# Fitting an antibody to a helix and its neighbouring loops

The surface of interest is a short helix and the loops beside it, on a minor tail protein from Caudoviricetes, the tailed bacteriophages. The binder is an antibody Fv, made of a heavy and a light variable domain. Nothing here is measured: every structure and every effect on binding comes from computational prediction.

Target sequence: MQTHAKHPADVRDLTFGFTKFLGRTGDSIASASFTADPGLTLGSNTHTLGVATVRVSGGAVDTDYRVTCSVTTSSGQIVNRSVIVQVRDL

Starting Fv: VH: QVQLQQWGAGLLKPSETLSLTCAVYGGSFSDYILSWIRQPPGKGLEWIGEIDDDGDPNYNPSLKSRVTMSVDTSKNQFSLKVSSVTAADTAVYFCARLDYDKTLSWVWGKGTTVTVSS VL: QSVLTQPPSASGTPGQRVSISCSGSSSNIGGYYVWWYQQLPGTAPKLLIFLNSLRPSGVPDRFSGSKSGTSASLAISGLRSEDEADYYCAARDSSINGWVFGTGTKVTVL

The two are predicted to dock like this:
């Protein structure tokens, strides 16, 4: 599971890549949704056929937050990927 | 945008090894599937195989025993070798990168004509 | 040996509709999406249809694709002389963990 550090005042985009999985199965992203542990704010999101992106902001200093991307593929598969956002006074 | 440039020897004798290289410009090499596809004169398209940026290949079973693919991530290049060539390996060889941003289809190189003489 | 079967040729006069079939199996078209390519002489293939029926930007809507069971079809309505080309279907195939192409169809405009 990947880890990303951010300052509490940072507004950053997180990307979730599915390109190898989708290429090996001949499939694509049909929709993407995101959840996060309480305290971290999720903003706008978008996806391509192989990559999903969400904007994150906020969070309390010295706190770790899990952000999960849930993708439904065009063939109907559901794939989840998570990262840890570490909020630190950088 | 993304462009593929390919090169290698175009004239071979039977039993030699075909060696082609393809470079990716104007786009990312990481996290993409990279492919080789060939077309004999007057015939259809044949998928040779694919490889990812970690060097993990899948080969067409009909060619697997003679095919080796490799990647050089520092140069954004990937390569095809076909050993023990015969006249049946005469074809136009295309390199391609699978485009996940729009169509889930290959962005194609221009092709390299390979002729195996007698 | 996984292969997608197409008729070797198809023809029509300008303005007519031409359909090209692509027959596969449960390991390819039955479980995966279909792509269609146009190839003019001396060129690399050009994408016409992806994900069974979607057209990339710049491909006219007189090209349409469909899939049913283990078979797919490309239709060209309003046939034009510039449509004279070779056409290939393609799909992923689970039995080889790779791609298979159709045998190709030469479209002739009379």
């Amino acid at each position: 599971m990947q880890t990303h550090a951010k300052h509490p005042a940072d507004v950053r985009d997180l990307t979730f890549g599915f390109t190898k999985f989708l290429g090996r199965t001949g499939d694509s992203i049909a929709s993407a949704s995101f959840t996060a542990d309480p305290g971290l704010t999720l903003g706008s999101n978008t996806h391509t056929l192989g990559v999903a992106t969400v904007r994150v902001s906020g969070g309390a200093v010295d706190t770790d937050y899990r952000v999960t991307c849930s993708v439904t593929t065009s063939s109907g598969q559901i794939v989840n990927r998570s990262v840890i956002v570490q909020v630190r006074d950088l | 945008q993304v462009q593929l440039q390919q090169w290698g020897a175009g004239l071979l004798k039977p039993s030699e090894t075909l060696s082609l290289t393809c470079a990716v410009y104007g786009g990312s090499f990481s996290d993409y599937i990279l492919s080789w596809i060939r077309q004999p004169p007057g015939k259809g398209l044949e998928w040779i195989g694919e490889i990812d940026d970690d060097g993990d290949p899948n080969y067409n079973p009909s060619l697997k025993s003679r095919v080796t693919m490799s990647v050089d991530t520092s140069k954004n290049q990937f390569s095809l070798k076909v050993s023990s060539v015969t006249a049946a390996d005469t074809a136009v060889y295309f390199c391609a990168r699978l485009d996940y941003d729009k169509t889930l289809s290959w962005v194609w190189g221009k092709g390299t004509t390979v002729t195996v003489s007698s | 040996q996984s292969v997608l079967t197409q008729p070797p040729s198809a023809s029509g006069t300008p303005g007519q509709r031409v359909s090209i079939s692509c027959s596969g199996s449960s390991s390819n078209i039955g479980g995966y999406y279909v792509w269609w390519y146009q190839q003019l002489p001396g060129t690399a293939p050009k994408l016409l249809i992806f994900l069974n029926s979607l057209r990339p930007s710049g491909v006219p809507d007189r090209f349409s694709g469909s899939k049913s069971g283990t078979s797919a079809s490309l239709a060209i309505s309003g046939l034009r002389s510039e449509d004279e080309a070779d056409y290939y279907c393609a799909a992923r195939d689970s039995s080889i963990n790779g791609w298979v192409f159709g045998t190709g169809t030469k479209v002739t405009v009379l």

The helical part of the site presents T19, K20, L22, G23, R24 and T25, and the loops add G26, D27, S28, L49, G50, S74 and S75. Target residues carry no prefix, while binder residues take H: or L: for the heavy or light chain, numbered sequentially along each. Every candidate is built from, and compared with, the parent sequence, meaning the best design so far.

## 1. H:P57Y, H:Y100L and L:Y33E

These mutations replace a proline in CDR-H2 and tyrosines in CDR-H3 and CDR-L1. The starting Fv cannot be placed reliably on the target, so their original contacts are unknown. The combination is likely a wash. Placement remains uncertain, and the parent sequence stays.

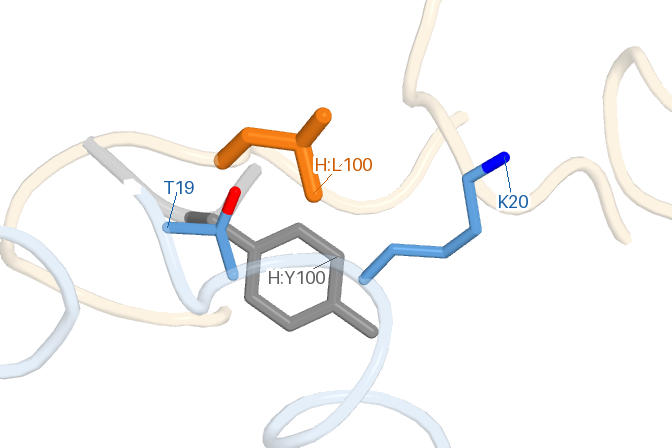
H:Y100L near T19 and K20, with the old binder laid onto the new pose, the old side chain in gray, the new in orange and target residues in blue. In every panel, a dashed line is a polar contact in that particular model; the discussion ignores those that don't recur across predictions.

## 2. H:E50A

A CDR-H2 glutamate with no assignable partner becomes alanine. The prediction is that this may render the binder less potent than the parent sequence. Losing a negative charge could be costly against a helix bearing lysine and arginine, but no dependable structure confirms this.

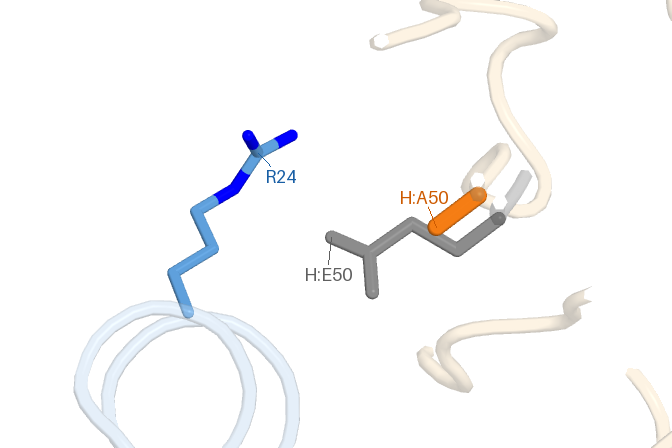
H:E50A shown with target R24.

## 3. H:D54W, H:L104D and L:R92S

CDR-H2 trades an acid for a large aromatic, CDR-H3 gains an acid, and CDR-L3 loses a positive charge, all at positions of unknown contact. Swapped into the parent sequence, these mutations are predicted to impair binding. The complex is too uncertain to show why.

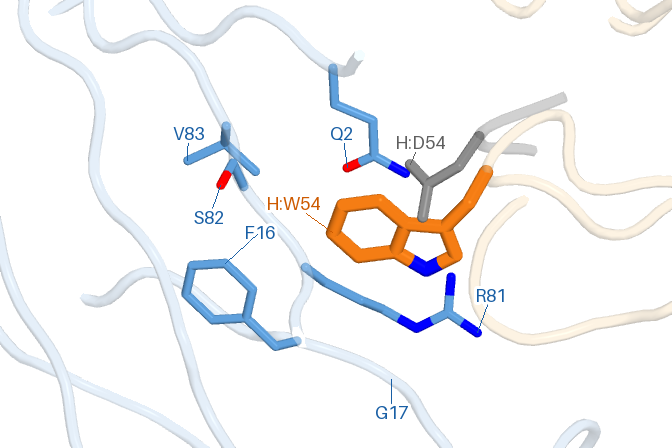
H:D54W with target Q2, F16, G17, R81, S82 and V83, the old binder laid onto the new pose.

## 4. H:K102V

A long, charged CDR-H3 lysine, its partners unresolved, becomes a short hydrophobic valine. Modelling against the target places this candidate level with the parent sequence. It still finds no settled position and is not kept.

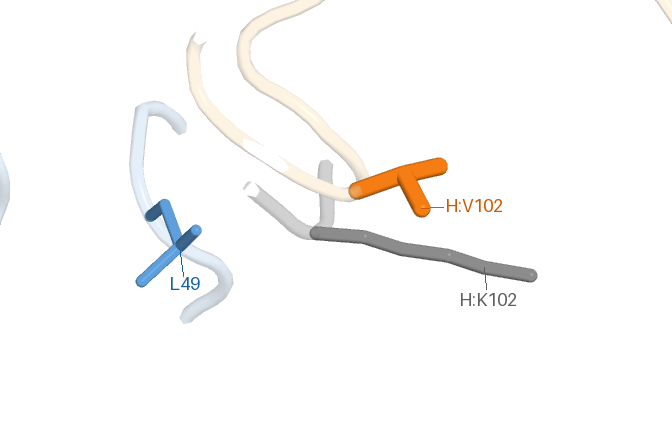
H:K102V shown with target L49.

## 5. H:D54W, H:Y100H and H:K102Y

The CDR-H2 tryptophan returns with two new rings in CDR-H3, again without known starting contacts. Set against the parent sequence, the computed result is worse, and no trustworthy contacts explain it. Both candidates containing H:D54W lose ground, but neither tests it alone.

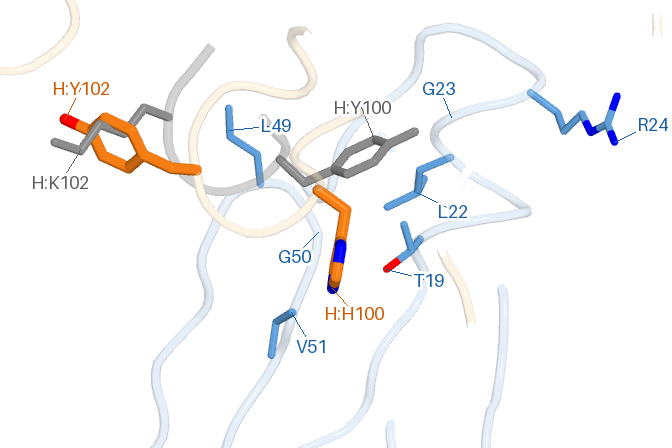
H:Y100H and H:K102Y with target T19, L22, G23, R24, L49, G50 and V51.

## 6. H:E50K, H:N58Y and H:Y100V

CDR-H2 receives a charge reversal and a tyrosine, while CDR-H3 loses a tyrosine; the old contacts are undefined. The set is likely a setback, and its placement is unreliable. As in candidate 2, the acid at H:50 is gone, which may matter, although the other mutations could be responsible.

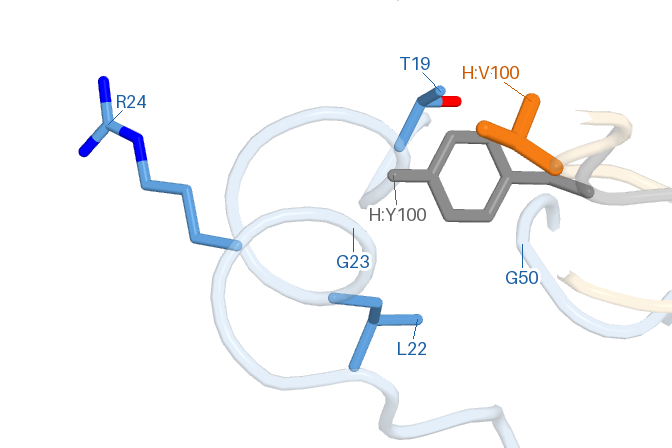
H:Y100V with target T19, L22, G23, R24 and G50.

## 7. H:Y100Q

The same CDR-H3 tyrosine, still without a known partner, changes alone to a flexible amide. By prediction, this may leave the binder about as potent as the parent sequence, which is retained. Neither design docks convincingly, so the tie says little about what tyrosine could do in a formed interface.

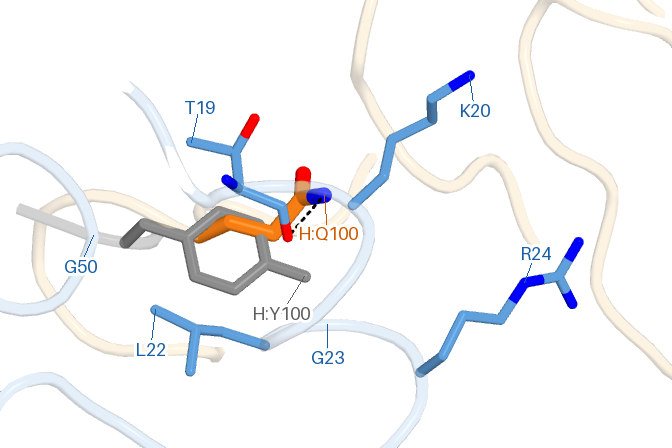
H:Y100Q with target T19, K20, L22, G23, R24 and G50.

## 8. L:Y33H

A CDR-L1 tyrosine with undetermined contacts becomes the smaller histidine. Introduced into the parent sequence, the mutation boosts predicted binding and is carried forward.

The Fv now adopts a credible position, with L:H33 hydrogen bonding to D27 and resting against S74. Tyrosine can also donate a hydrogen bond, so histidine's advantage probably lies in its size and the position of its donor. The glutamate tried in candidate 1 would offer D27 only a like charge.

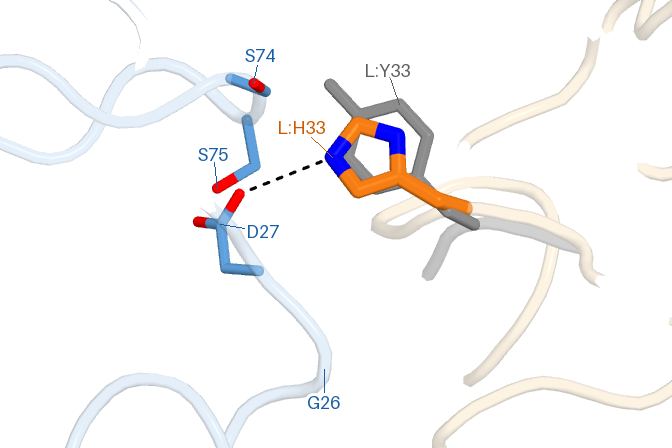
L:Y33H with target G26, D27, S74 and S75.

## 9. H:L104I

This CDR-H3 leucine lies against D27, S28 and L49, and isoleucine moves its branch closer to the backbone. Modelling places the candidate above the parent sequence, which it replaces.

H:I104 keeps S28 and L49 but leaves D27, while H:Y100 gains a hydrogen bond to the D27 backbone and contact with L49. L:L51 loses S28, and L:R92 moves away from the like-charged R24. The reshaped side chain may give H:Y100 room to settle, so a mutation's benefit can arise through its neighbours.

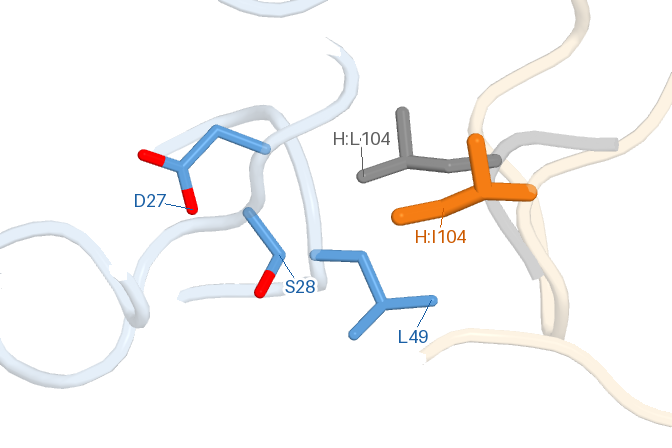
H:L104I with target D27, S28 and L49.

## 10. H:Y32Q, H:N58Y and H:D101G

Each heavy-chain CDR changes at a residue that only grazes the target: H:Y32 at T19, H:N58 at R24 and H:D101 at L49. Against the parent sequence, the computed result is better, and all three mutations are kept.

H:Y58 now lies against R24, whereas H:Q32 merely brushes K20 and H:G101 brushes L49. L:L51 regains S28, L:R92 returns near R24, and H:D31 loses a backbone hydrogen bond with T19. Aromatic rings pair well with arginine's flat, charged group, a plausible source of the gain, but these mutations cannot be credited separately.

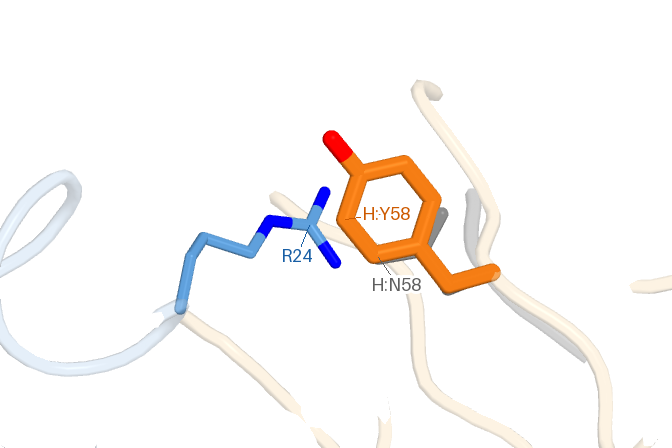
H:N58Y shown with target R24.

## 11. H:I33T

This CDR-H1 isoleucine sits across K20, G23 and R24 on the helix. Replacing it with threonine is likely a step backward.

The smaller, polar residue only skims K20 and R24. H:D31 recovers its backbone hydrogen bond with T19 and L:R92 withdraws from R24's charge, apparently without compensating. The inference is that the hydrocarbon stems of lysine and arginine, and the exposed surface at glycine, favor a hydrophobic cover.

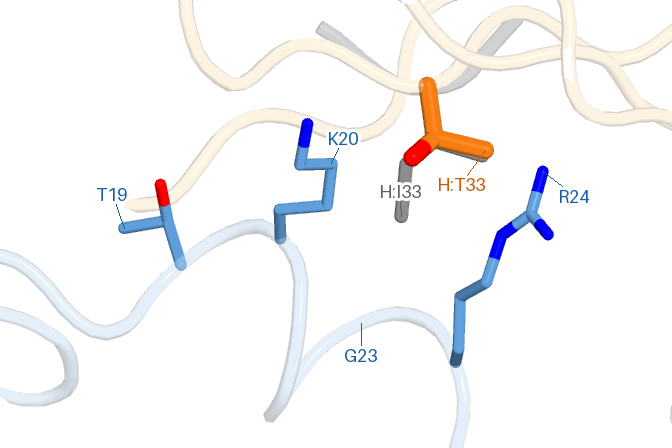
H:I33T with target T19, K20, G23 and R24.

## 12. H:Y58D, H:Y100F and H:G101Y

In the parent sequence, H:Y58 leans on R24 and H:G101 just reaches L49. H:Y100 nestles among T19, L22, G23, L49 and G50, hydrogen bonding to the backbone of L22, G23 and D27. As modelled, the three mutations may render the binder less potent.

H:F100 keeps the ring contacts but, lacking a hydroxyl, loses the hydrogen bonds. H:D58 forms a salt bridge with R24, and H:Y101 grazes T48. H:D31 gains contacts along G17 to T19, but H:I33 no longer rests on G23 nor H:E50 on R24, and L:H33 loses its bond to D27. The missing hydroxyl is a reasonable suspect, though it is not tested alone.

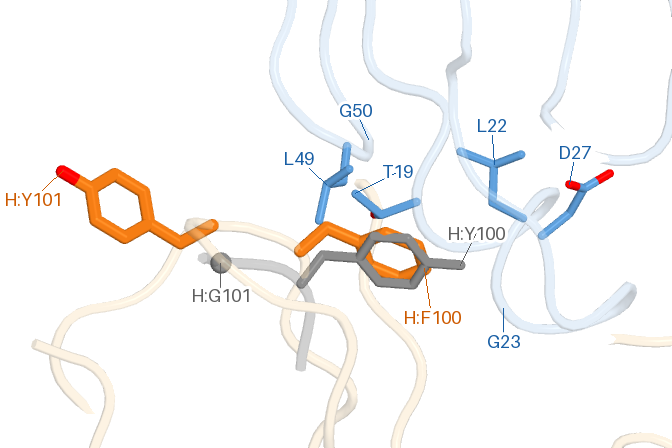
H:Y100F and H:G101Y with target T19, L22, G23, D27, L49 and G50.

## 13. L:Y32S

This CDR-L1 tyrosine rests on T25. Swapped into the parent sequence, serine leaves predicted binding essentially unaltered and is not adopted.

L:S32 makes only glancing contact with T25 and G26, while H:D52 gains a salt bridge with K20. Either the ring contributes little or the new bridge offsets its loss.

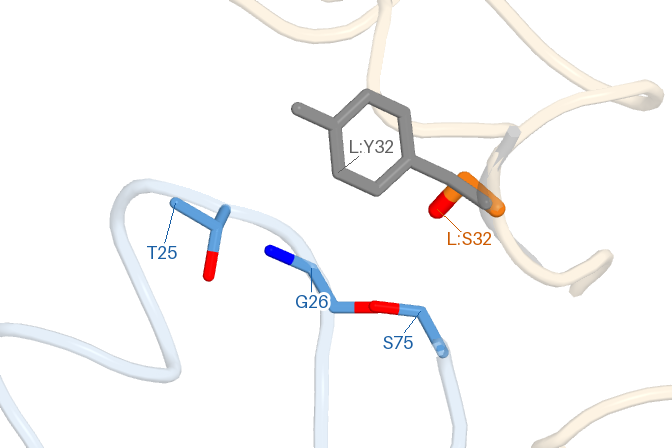
L:Y32S with target T25, G26 and S75.

## 14. H:L98A, H:I104L and L:H33W

In CDR-H3, H:L98 covers G23, and H:I104 meets S28 and L49. L:H33 hydrogen bonds to D27 and S74 and fits against S74 and S75. Modelling places the triple mutant far below the parent sequence.

H:A98 retains only a faint touch, at T19, while H:L104 still meets S28 and L49. L:W33 stays against the serines but loses histidine's hydrogen bonds. H:Y100 also loses its bonds to the target backbone, although H:D31 gains bonds to the backbone of F18 and T19. A gap at H:98 and extra bulk at L:33 may together shift the interface, and the reversal at H:104 undoes an earlier gain.

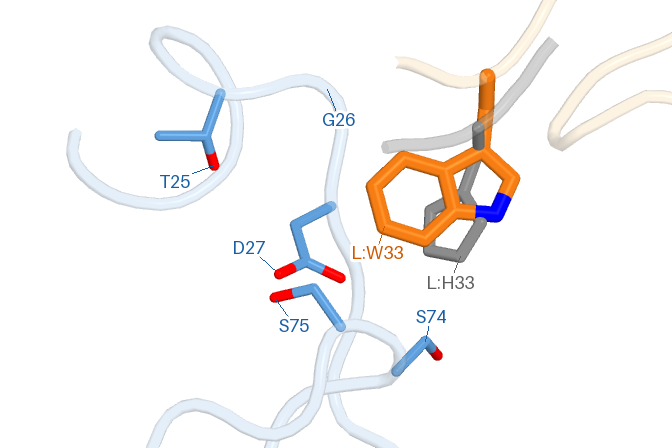
L:H33W with target T25, G26, D27, S74 and S75.

## 15. H:D52W

This CDR-H2 aspartate sits against K20 and R24 and forms a salt bridge with R24. With tryptophan in its place, the computed result is far worse than the parent sequence.

The Fv can no longer be placed reliably. Tryptophan removes the charge and adds considerable bulk beside the helix, and either change could explain the collapse.

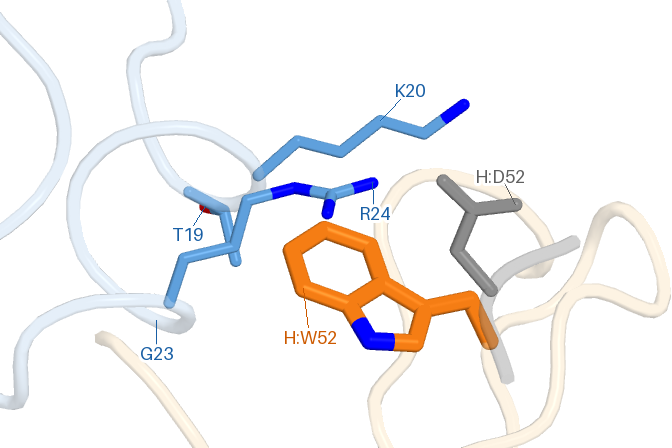
H:D52W with target T19, K20, G23 and R24.

## What the target wants

The best design is candidate 10, which carries H:Y32Q, H:N58Y, H:D101G, H:L104I and L:Y33H. It is predicted to be far better than the starting Fv, with a confidently modelled interface.

Final Fv: VH: QVQLQQWGAGLLKPSETLSLTCAVYGGSFSDQILSWIRQPPGKGLEWIGEIDDDGDPYYNPSLKSRVTMSVDTSKNQFSLKVSSVTAADTAVYFCARLDYGKTISWVWGKGTTVTVSS VL: QSVLTQPPSASGTPGQRVSISCSGSSSNIGGYHVWWYQQLPGTAPKLLIFLNSLRPSGVPDRFSGSKSGTSASLAISGLRSEDEADYYCAARDSSINGWVFGTGTKVTVL

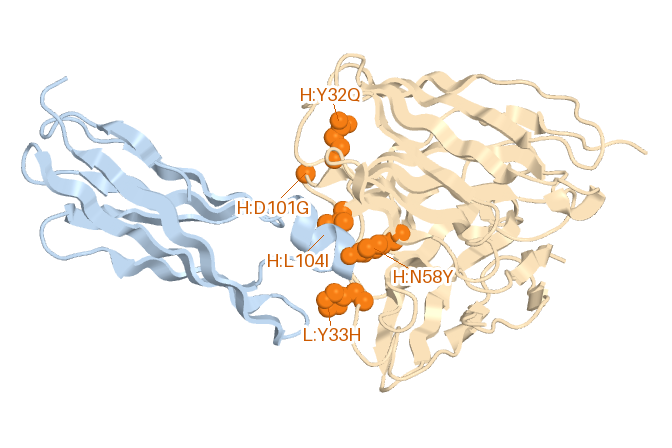
The whole final complex, with the target in pale blue, the binder in pale orange and side chains that differ from the start as orange spheres.

At the helix, the predictions favor acids facing the basic residues: H:E50 and H:D52 pair with R24, and H:D53 and H:D54 with K20. They also favor hydrophobic cover from H:I33 and H:L98, and possibly an aromatic ring at H:58 against R24.

Between helix and loops, the preferred design has tyrosine at H:100, supplying both a ring and hydrogen bonds to the target backbone, with isoleucine rather than leucine at H:104. At D27 and S74, the predictions favor a compact hydrogen-bonding side chain, histidine at L:33. L:W35 and L:W99 cover G26 but are untested, and L:32 tolerates a small residue.

The predictions argue against removing the CDR-H2 acids, above all for tryptophan at H:52, and against a smaller, polar residue at H:33. Less certainly, because these mutations come in combinations, they disfavor dropping the H:Y100 hydroxyl, shrinking H:L98 or crowding L:33 with tryptophan.